The binder covers a patch of β-strands and adjoining loops on a 9-O-acetylesterase from Bacteroidales. On this surface, exposed valine and isoleucine side chains lie among lysines and acidic residues, offering both nonpolar packing and charge pairing. The binder is a nanobody, numbered sequentially rather than by an antibody scheme.

Target sequence: MIARAKTYGEKLPYSGPIYRSHQIVGNKIILSFDHTDGGLKSSDGKELKGFAIAGRNHEFHWAKAEIDGDKIIVSAPEAVPYPVAVRYAWANNPVCNLYNGAGLPASPFRTDDWRGITQKD

Starting nanobody: QVQLQESGGGLVQAGDSLRLSCAASGRTFSIFRLGWFRQAPGKEREFVAASFVSNRIADSVKGRFTISRNNAKNTVYLQMNSLKPEDTAVYYCVASSSVTFREIRNPEYIDYWGQGTQVTVSS

Predicted complex (target, then binder):
Amino acid sequence: MIARAKTYGEKLPYSGPIYRSHQIVGNKIILSFDHTDGGLKSSDGKELKGFAIAGRNHEFHWAKAEIDGDKIIVSAPEAVPYPVAVRYAWANNPVCNLYNGAGLPASPFRTDDWRGITQKD
Amino acid sequence: QVQLQESGGGLVQAGDSLRLSCAASGRTFSIFRLGWFRQAPGKEREFVAASFVSNRIADSVKGRFTISRNNAKNTVYLQMNSLKPEDTAVYYCVASSSVTFREIRNPEYIDYWGQGTQVTVSS
């Protein structure tokens, strides 16, 4: 399977969404992805899980995340009114459900390069 | 504080088109989910459309209404095509800092309301 994809320049259907970049917009962070074949989806059609957000104190709180077009909007406005970073599935044995329309899951990612602070909450 | 001013309402015939505009005063327009509610005579206010990165349209007007926004001009628009007498209502521009589009559908999550513009569609 993998060798065939290399040979013809075909898409590599074995990848789910890959984090590309983020933008801070007020109390929200907007995430952009590559490999969104068939769009971004949650595995059960319900609210996205596994997203955490932090402000300048580097303390992560669980966050709400919504698919909006080809982006994901992440926010926890009461706990983190001035966000600077987002992490997805960045924990041991995470509960997470982000997929693309090809049915492939996103791998864990983080937008920050901070040292290993365990997520709080 | 954000102030919202609607324009473009009026009296039209069934089948006509109408475009509503909403100008927002304020420095940071792009942080809000913007949208439209309407209130028909004797009815509760109902969600019509909302816009942030992408758009949401109420099922009752899907295919006839579209929403767009211009963050540089602090303006949101509602294009209403194939108008029906059932579309007669006061249309309110709304802004919300809420987390999700689901929350904006509930009037309690609306931070700012415009004064409303009357749209009347005659048979």

All structures and binding effects described here are computed, not measured.

In the starting model, the binder's CDR1 loop meets target Val25, Gly26 and Lys28, while its Arg33 pairs with target Glu66 and Asp68. CDR2 covers target Ile30, Ile73 and Asp68, and CDR3 lies along Lys64 and Glu66. Each round makes replacements in the current lead, the best design so far, beginning with this one.

## Round 1: positions 99 and 100

Changing valine 99 to isoleucine and threonine 100 to serine gives a weaker predicted binder than the current lead. In CDR3, Val99 rests against target Lys64 and Ser75, and Thr100 against Glu66. One side chain gains a carbon and the other loses one, yet even these conservative replacements leave no reliable model of the complex. Neither is kept.

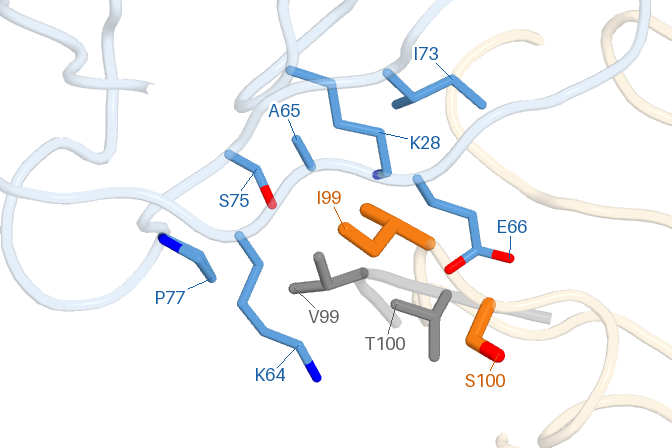
Valine 99 to isoleucine and threonine 100 to serine near target Lys64, Glu66 and Ser75, with old side chains gray, new ones orange and target residues blue. Here and below, any dashes link polar atoms that lie close in one sampled model; the text follows the consensus of the predictions, so the two can differ.

## Round 2: positions 31, 56 and 101

With isoleucine 31 to threonine, arginine 56 to asparagine and phenylalanine 101 to proline installed, the nanobody is expected to be an inferior binder. Ile31 originally touches target Val25 and Gly26, Arg56 forms a salt bridge with Asp68, and Phe101 lies over Glu66 and Asp68. The replacements remove nonpolar surface and a positive charge, but the variant cannot be placed with confidence and is discarded.

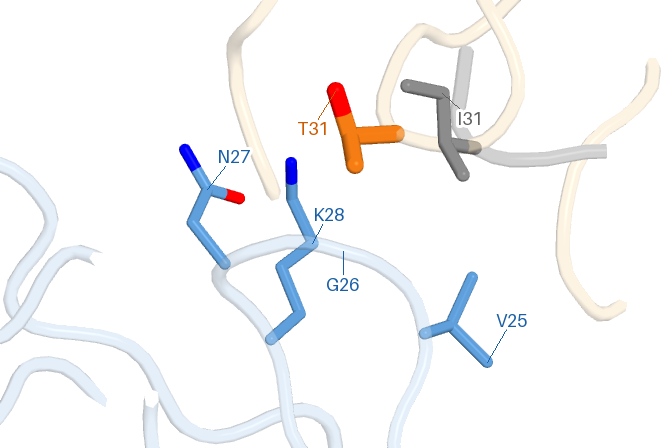
Isoleucine 31 to threonine beside target Val25, Gly26 and Lys28.

## Round 3: positions 31 and 101

For isoleucine 31 to threonine with phenylalanine 101 to proline, computed affinity is lower than the current lead's. Arg56 is intact here, so restoring it does not rescue the preceding variant. Phe101 makes a backbone hydrogen bond to target Glu66, which proline, lacking an amide hydrogen, may be unable to preserve. No dependable pose confirms this, and the lead stands.

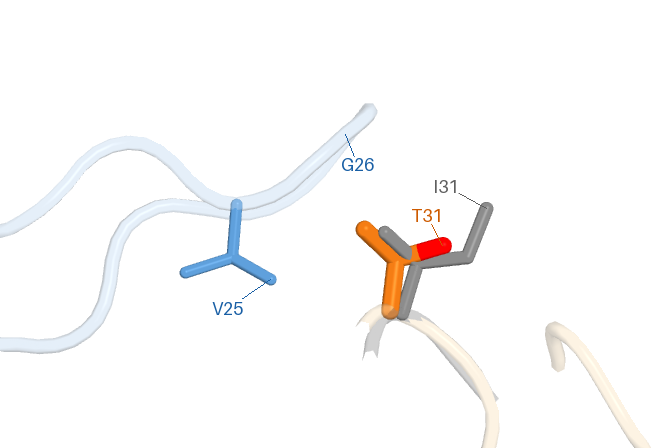
Isoleucine 31 to threonine next to target Val25 and Gly26.

## Round 4: positions 31, 97 and 100

Changing isoleucine 31 to threonine, serine 97 to aspartate and threonine 100 to serine is predicted to disfavor complex formation. Binder Ile31 and Ser97 both have backbone hydrogen bonds with target Lys28, and Thr100 contacts Glu66. An aspartate near a lysine looks complementary, but no convincing bound arrangement emerges, and the set is dropped.

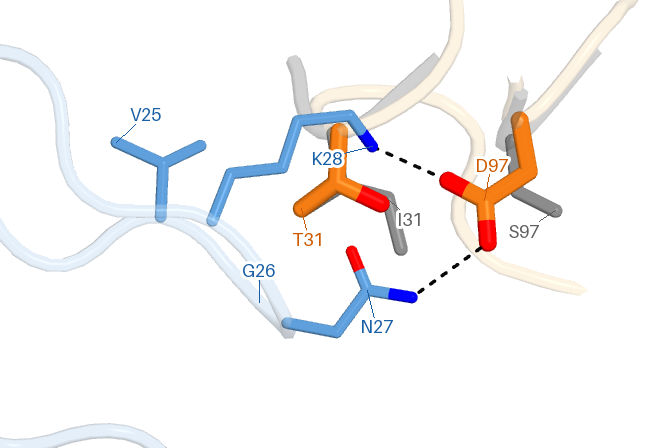
Isoleucine 31 to threonine and serine 97 to aspartate around target Val25 and Lys28.

## Round 5: positions 52, 53 and 54

The variant carrying phenylalanine 52 to tyrosine, valine 53 to lysine and serine 54 to histidine is modelled as a weaker binder. In CDR2, Phe52 covers target Lys28, Ile30 and Ile73, Val53 meets Asp68 and Lys71, and Ser54 hydrogen-bonds to Asp68. Larger side chains may crowd this stretch, although their placement is uncertain. The current lead is retained.

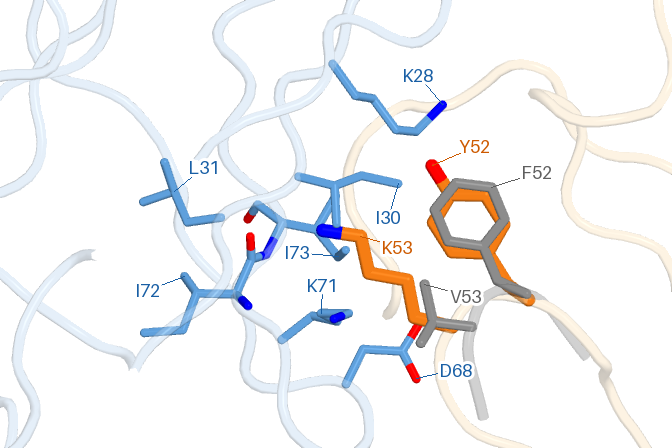
Valine 53 to lysine and phenylalanine 52 to tyrosine, laid onto the earlier pose near target Ile30, Asp68, Lys71 and Ile73.

## Round 6: positions 31 and 99

With isoleucine 31 to threonine and valine 99 to isoleucine in place, predicted binding is inferior. The pair reduces nonpolar surface beside target Val25 and adds some beside Lys64 and Ser75. Without a trustworthy structure, the contacts cannot show which matters, and neither is adopted.

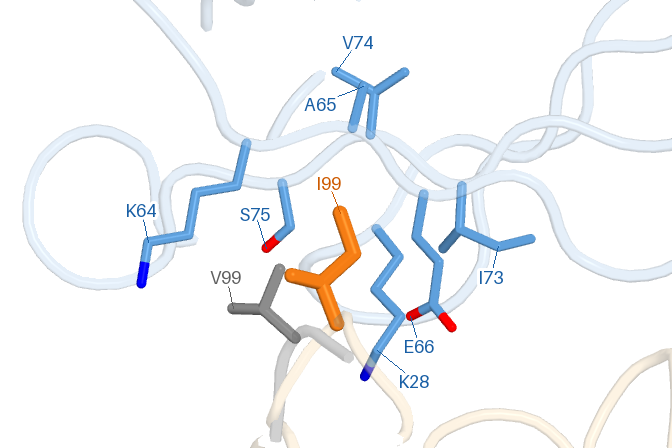
Valine 99 to isoleucine among target Lys28, Lys64, Ile73 and Ser75.

## Round 7: positions 31, 52 and 101

Combining isoleucine 31 to arginine, phenylalanine 52 to tyrosine and phenylalanine 101 to tyrosine lowers the expected affinity. Arginine brings positive charge to a position near target Lys28. The tyrosines add hydroxyls to rings that lay against target Ile30 and Ile73, and Glu66 and Asp68, respectively. Repulsion or burial of a polar group could be costly, but the pose is unresolved. The lead is unchanged.

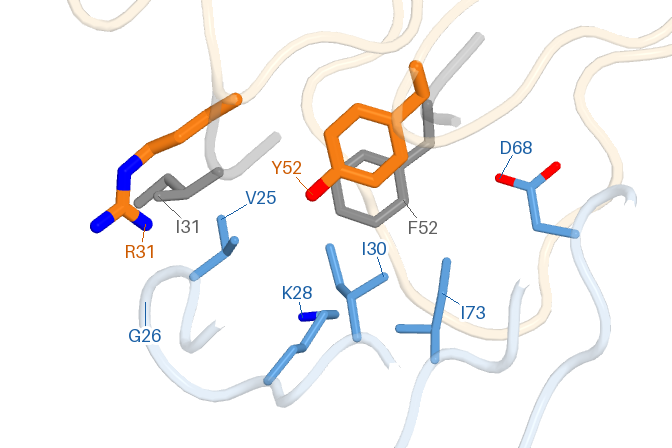
Phenylalanine 52 to tyrosine and isoleucine 31 to arginine with target Val25, Lys28, Ile30 and Ile73.

## Round 8: positions 52 and 54

Changing phenylalanine 52 to methionine and serine 54 to aspartate disfavors complex formation in the prediction. A flexible chain replaces the ring over target Ile30 and Ile73, and a carboxylate replaces a hydrogen-bond partner of target Asp68. Repulsion between the aspartates is plausible, though the variant has no well-defined pose. It is set aside.

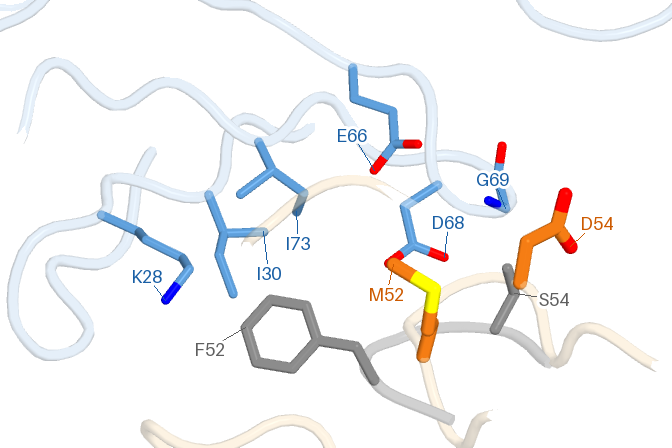
Phenylalanine 52 to methionine and serine 54 to aspartate, superimposed on the earlier pose by target Ile30, Asp68 and Ile73.

## Round 9: positions 99, 100 and 101

Together, valine 99 to isoleucine, threonine 100 to serine and phenylalanine 101 to proline give a far stronger predicted binder, which becomes the current lead. Ile99 keeps valine's contacts with target Lys64 and Ser75 and also reaches Lys28, Ala65, Glu66 and Ile73. Ser100 stays against Glu66, while Pro101 rests on Asp68 and gives up phenylalanine's packing and backbone hydrogen bond with Glu66.

Other contacts shift too. Binder Arg102 takes over from Arg33 in pairing with target Glu66. Binder Val53 gains contact with Ile73 but loses its backbone hydrogen bond to Asp68, and Phe52 leaves Ile30.

Only the proline distinguishes this variant from that of round 1, so it is decisive in this background. Yet it also appears in the unsuccessful variants of rounds 2 and 3. A reasonable inference is that its rigid backbone shapes CDR3 in a way that pays off alongside Ile99 and Ser100.

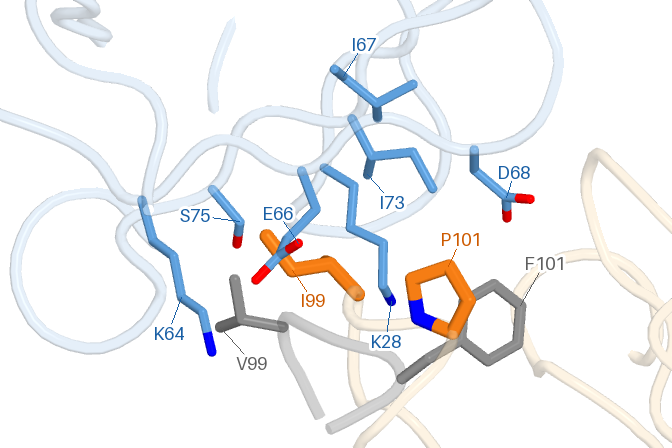
Valine 99 to isoleucine and phenylalanine 101 to proline against target Lys64, Glu66, Asp68 and Ile73.

## Round 10: positions 30, 54 and 103

With serine 30 to lysine, serine 54 to aspartate and glutamate 103 to leucine installed, the nanobody is expected to be a much inferior binder. Ser30 only grazes target Val25, but Ser54 hydrogen-bonds to Asp68 and Glu103 pairs with Lys64. Setting acid against acid while removing a salt bridge may explain why no reliable complex is found. The current lead stays.

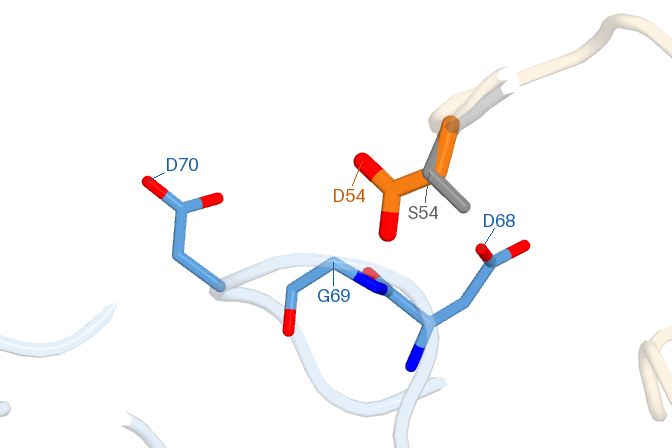
Serine 54 to aspartate, overlaid on the earlier pose beside target Asp68, Gly69 and Asp70.

## Round 11: positions 31, 97 and 100

For isoleucine 31 to threonine, serine 97 to aspartate and serine 100 to lysine, computed affinity is far lower than the current lead's. Thr31 preserves the contacts with target Val25 and Lys28, and Asp97 turns a marginal contact with Lys28 into a salt bridge. Lys100 still touches target Glu66 and pairs with Glu47, but sits near the like charge of Lys64.

Meanwhile, the binder loses the salt bridges of Arg102 and Glu103 and the backbone hydrogen bond of Ser54. The new charge pairs apparently fail to repay the loss of established ones, and the variant is discarded.

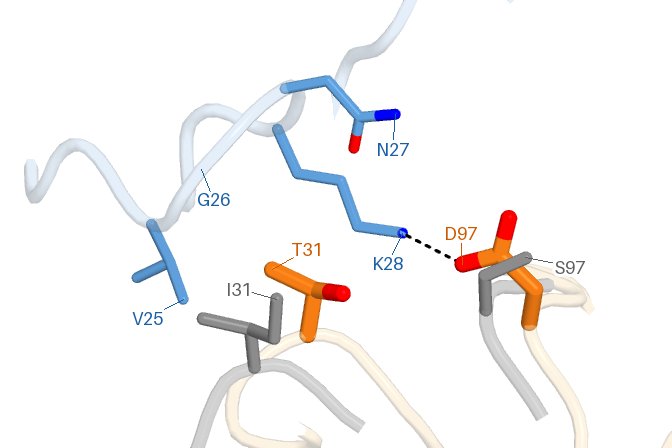
Isoleucine 31 to threonine and serine 97 to aspartate near target Val25, Gly26 and Lys28.

## Round 12: positions 30, 53 and 97

Changing serine 30 to tryptophan, valine 53 to asparagine and serine 97 to tyrosine is predicted to strongly disfavor complex formation. The two serines merely brush target Val25 and Lys28, whereas Val53 nestles among Ile30, Asp68, Lys71 and Ile73. A polar amide may suit that partly nonpolar site poorly, and the rings may lack room. No clear pose separates these possibilities, and the lead holds.

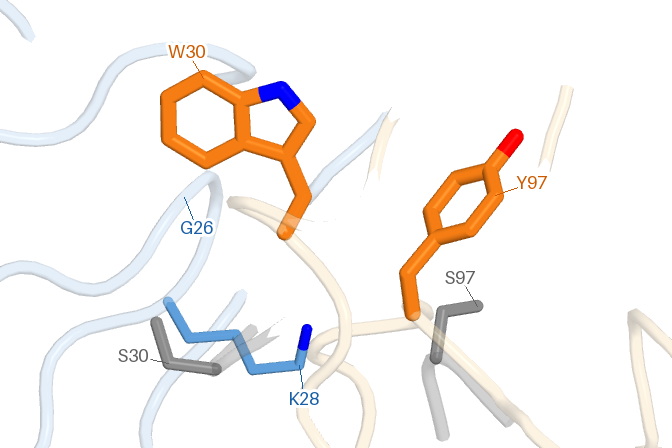
Serine 30 to tryptophan and serine 97 to tyrosine, placed on the earlier pose near target Gly26 and Lys28.

## Round 13: positions 53 and 54

The variant with valine 53 to tryptophan and serine 54 to lysine is modelled as a much weaker binder. Lysine could in principle pair with target Asp68, but serine already hydrogen-bonds to it at close range, and tryptophan far exceeds the valine beside target Ile73 in size. Crowding is a plausible cause, although the bound geometry is uncertain. Neither replacement is kept.

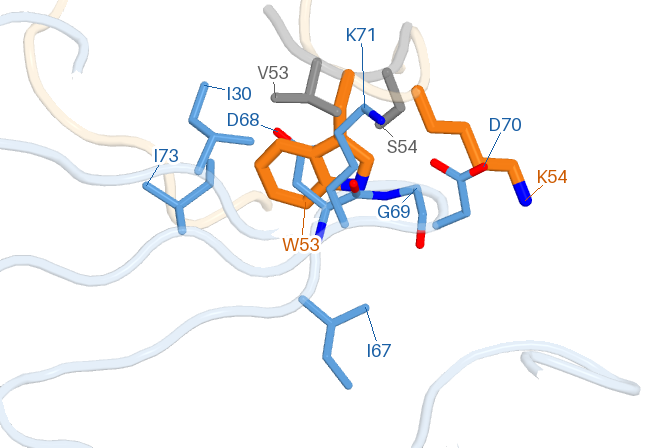
Valine 53 to tryptophan and serine 54 to lysine, laid onto the earlier pose by target Ile30, Asp68, Lys71 and Ile73.

## Round 14: positions 101 and 102

With proline 101 to tyrosine and arginine 102 to lysine in place, predicted binding is greatly inferior. Tyrosine removes the backbone constraint over target Asp68. Lysine keeps the charge that pairs with Glu66 but lacks arginine's broad hydrogen-bonding group. Either loss could matter, and no credible pose distinguishes them, so the current lead remains.

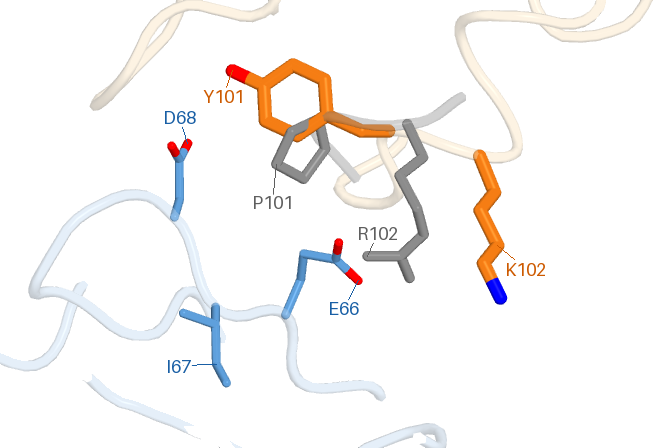
Proline 101 to tyrosine and arginine 102 to lysine opposite target Glu66, Ile67 and Asp68.

## Round 15: positions 97, 101 and 102

Combining serine 97 to arginine, proline 101 to threonine and arginine 102 to lysine sharply lowers the expected affinity. The partners of target Asp68 and Glu66 change again, and a positive charge arrives near Lys28. The complex is poorly defined and the set is dropped. Because both this round and round 14 alter Pro101 and Arg102 together, their contributions remain entangled.

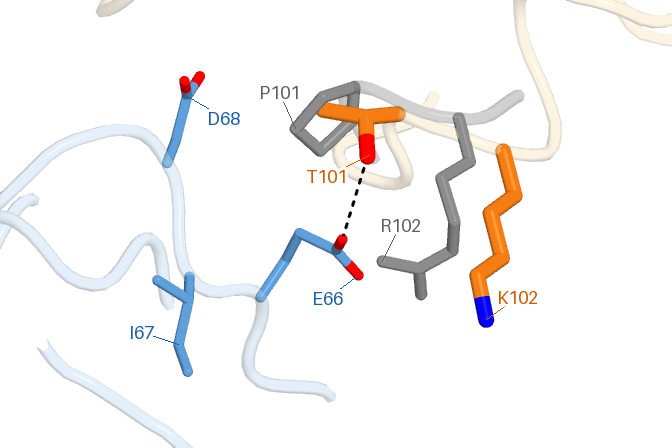
Proline 101 to threonine and arginine 102 to lysine alongside target Glu66, Ile67 and Asp68.

## Round 16: positions 31 and 56

Changing isoleucine 31 to threonine and arginine 56 to asparagine is predicted to favor complex formation, and both enter the current lead. Thr31 keeps the packing against target Val25 and the backbone hydrogen bond to Lys28, and adds contact with Gly26. Arg56 by now only skims target Asp68 and Gly69, so asparagine, lightly touching Asp68, sacrifices no salt bridge.

These small differences do not establish which replacement helps. Both appear in round 2, whose variant lacks only Ile99 and Ser100, underlining how much the outcome depends on CDR3.

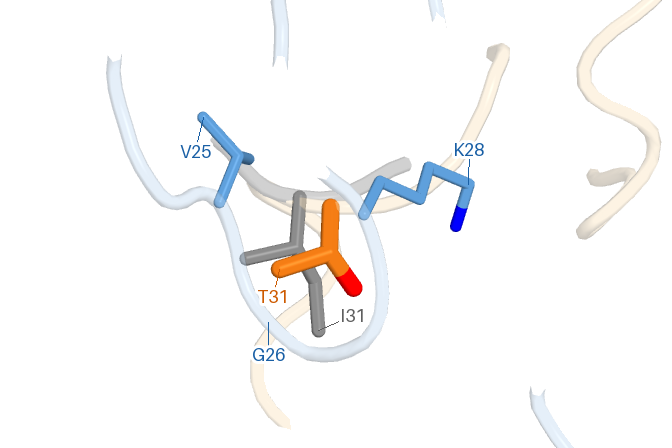
Isoleucine 31 to threonine against target Val25, Gly26 and Lys28.

## Round 17: positions 97, 101 and 103

Together, serine 97 to histidine, proline 101 to alanine and glutamate 103 to aspartate give a far weaker predicted binder. His97, like serine, scarcely reaches target Lys28. Ala101 loses proline's contact with Asp68, and Asp103 loses the salt bridge to Lys64. Both may simply be too short, and alanine may also loosen the loop. The current lead is kept.

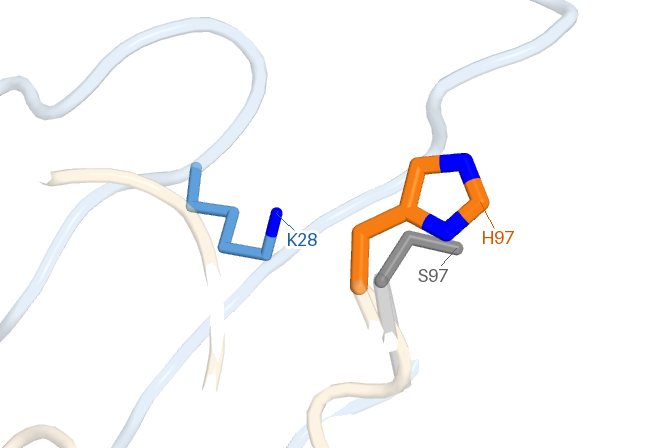
Serine 97 to histidine beside target Lys28.

## The resulting design

The best design overall comes from round 16 and differs from the start by Thr31, Asn56, Ile99, Ser100 and Pro101. Its predicted binding is far better than the starting nanobody's, although confidence in the modelled interface is only moderate.

Final nanobody: QVQLQESGGGLVQAGDSLRLSCAASGRTFSTFRLGWFRQAPGKEREFVAASFVSNNIADSVKGRFTISRNNAKNTVYLQMNSLKPEDTAVYYCVASSSISPREIRNPEYIDYWGQGTQVTVSS

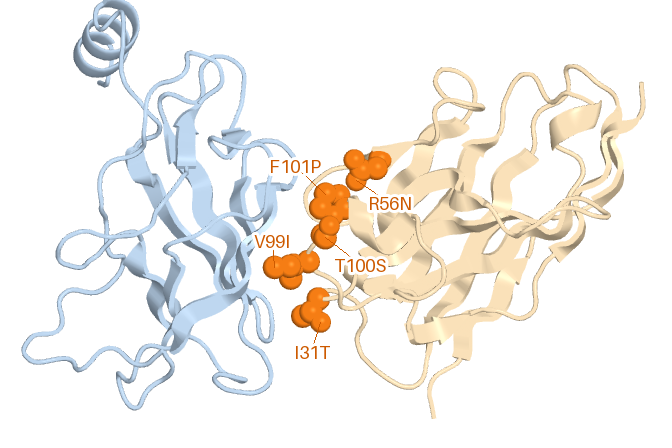
The whole final complex, with the target pale blue, the binder pale orange and side chains that differ from the start as orange spheres.

The predictions favor a CDR3 with Ile99, Ser100 and Pro101 as a unit: a branched nonpolar side chain reaching target Ile73 and the nearby lysines, a small residue over Glu66, and a rigid ring on Asp68. Long charged side chains complete the arrangement, with binder Arg102 pairing with target Glu66, Glu103 with Lys64, and Arg33 with Asp68.

In CDR2, they favor nonpolar Phe52 and compact Val53 over the target's isoleucines, with a small hydrogen-bonding Ser54 at Asp68. The neutral polar pair Thr31 and Asn56 is favored once the CDR3 unit is present.

Since replacements come in groups, the warnings are inferences. The predictions argue against bulky or charged residues at binder positions 53 and 54, added positive charge near target Lys28 or Lys64, and disturbing the Pro101, Arg102 and Glu103 stretch, even with replacements that conserve charge.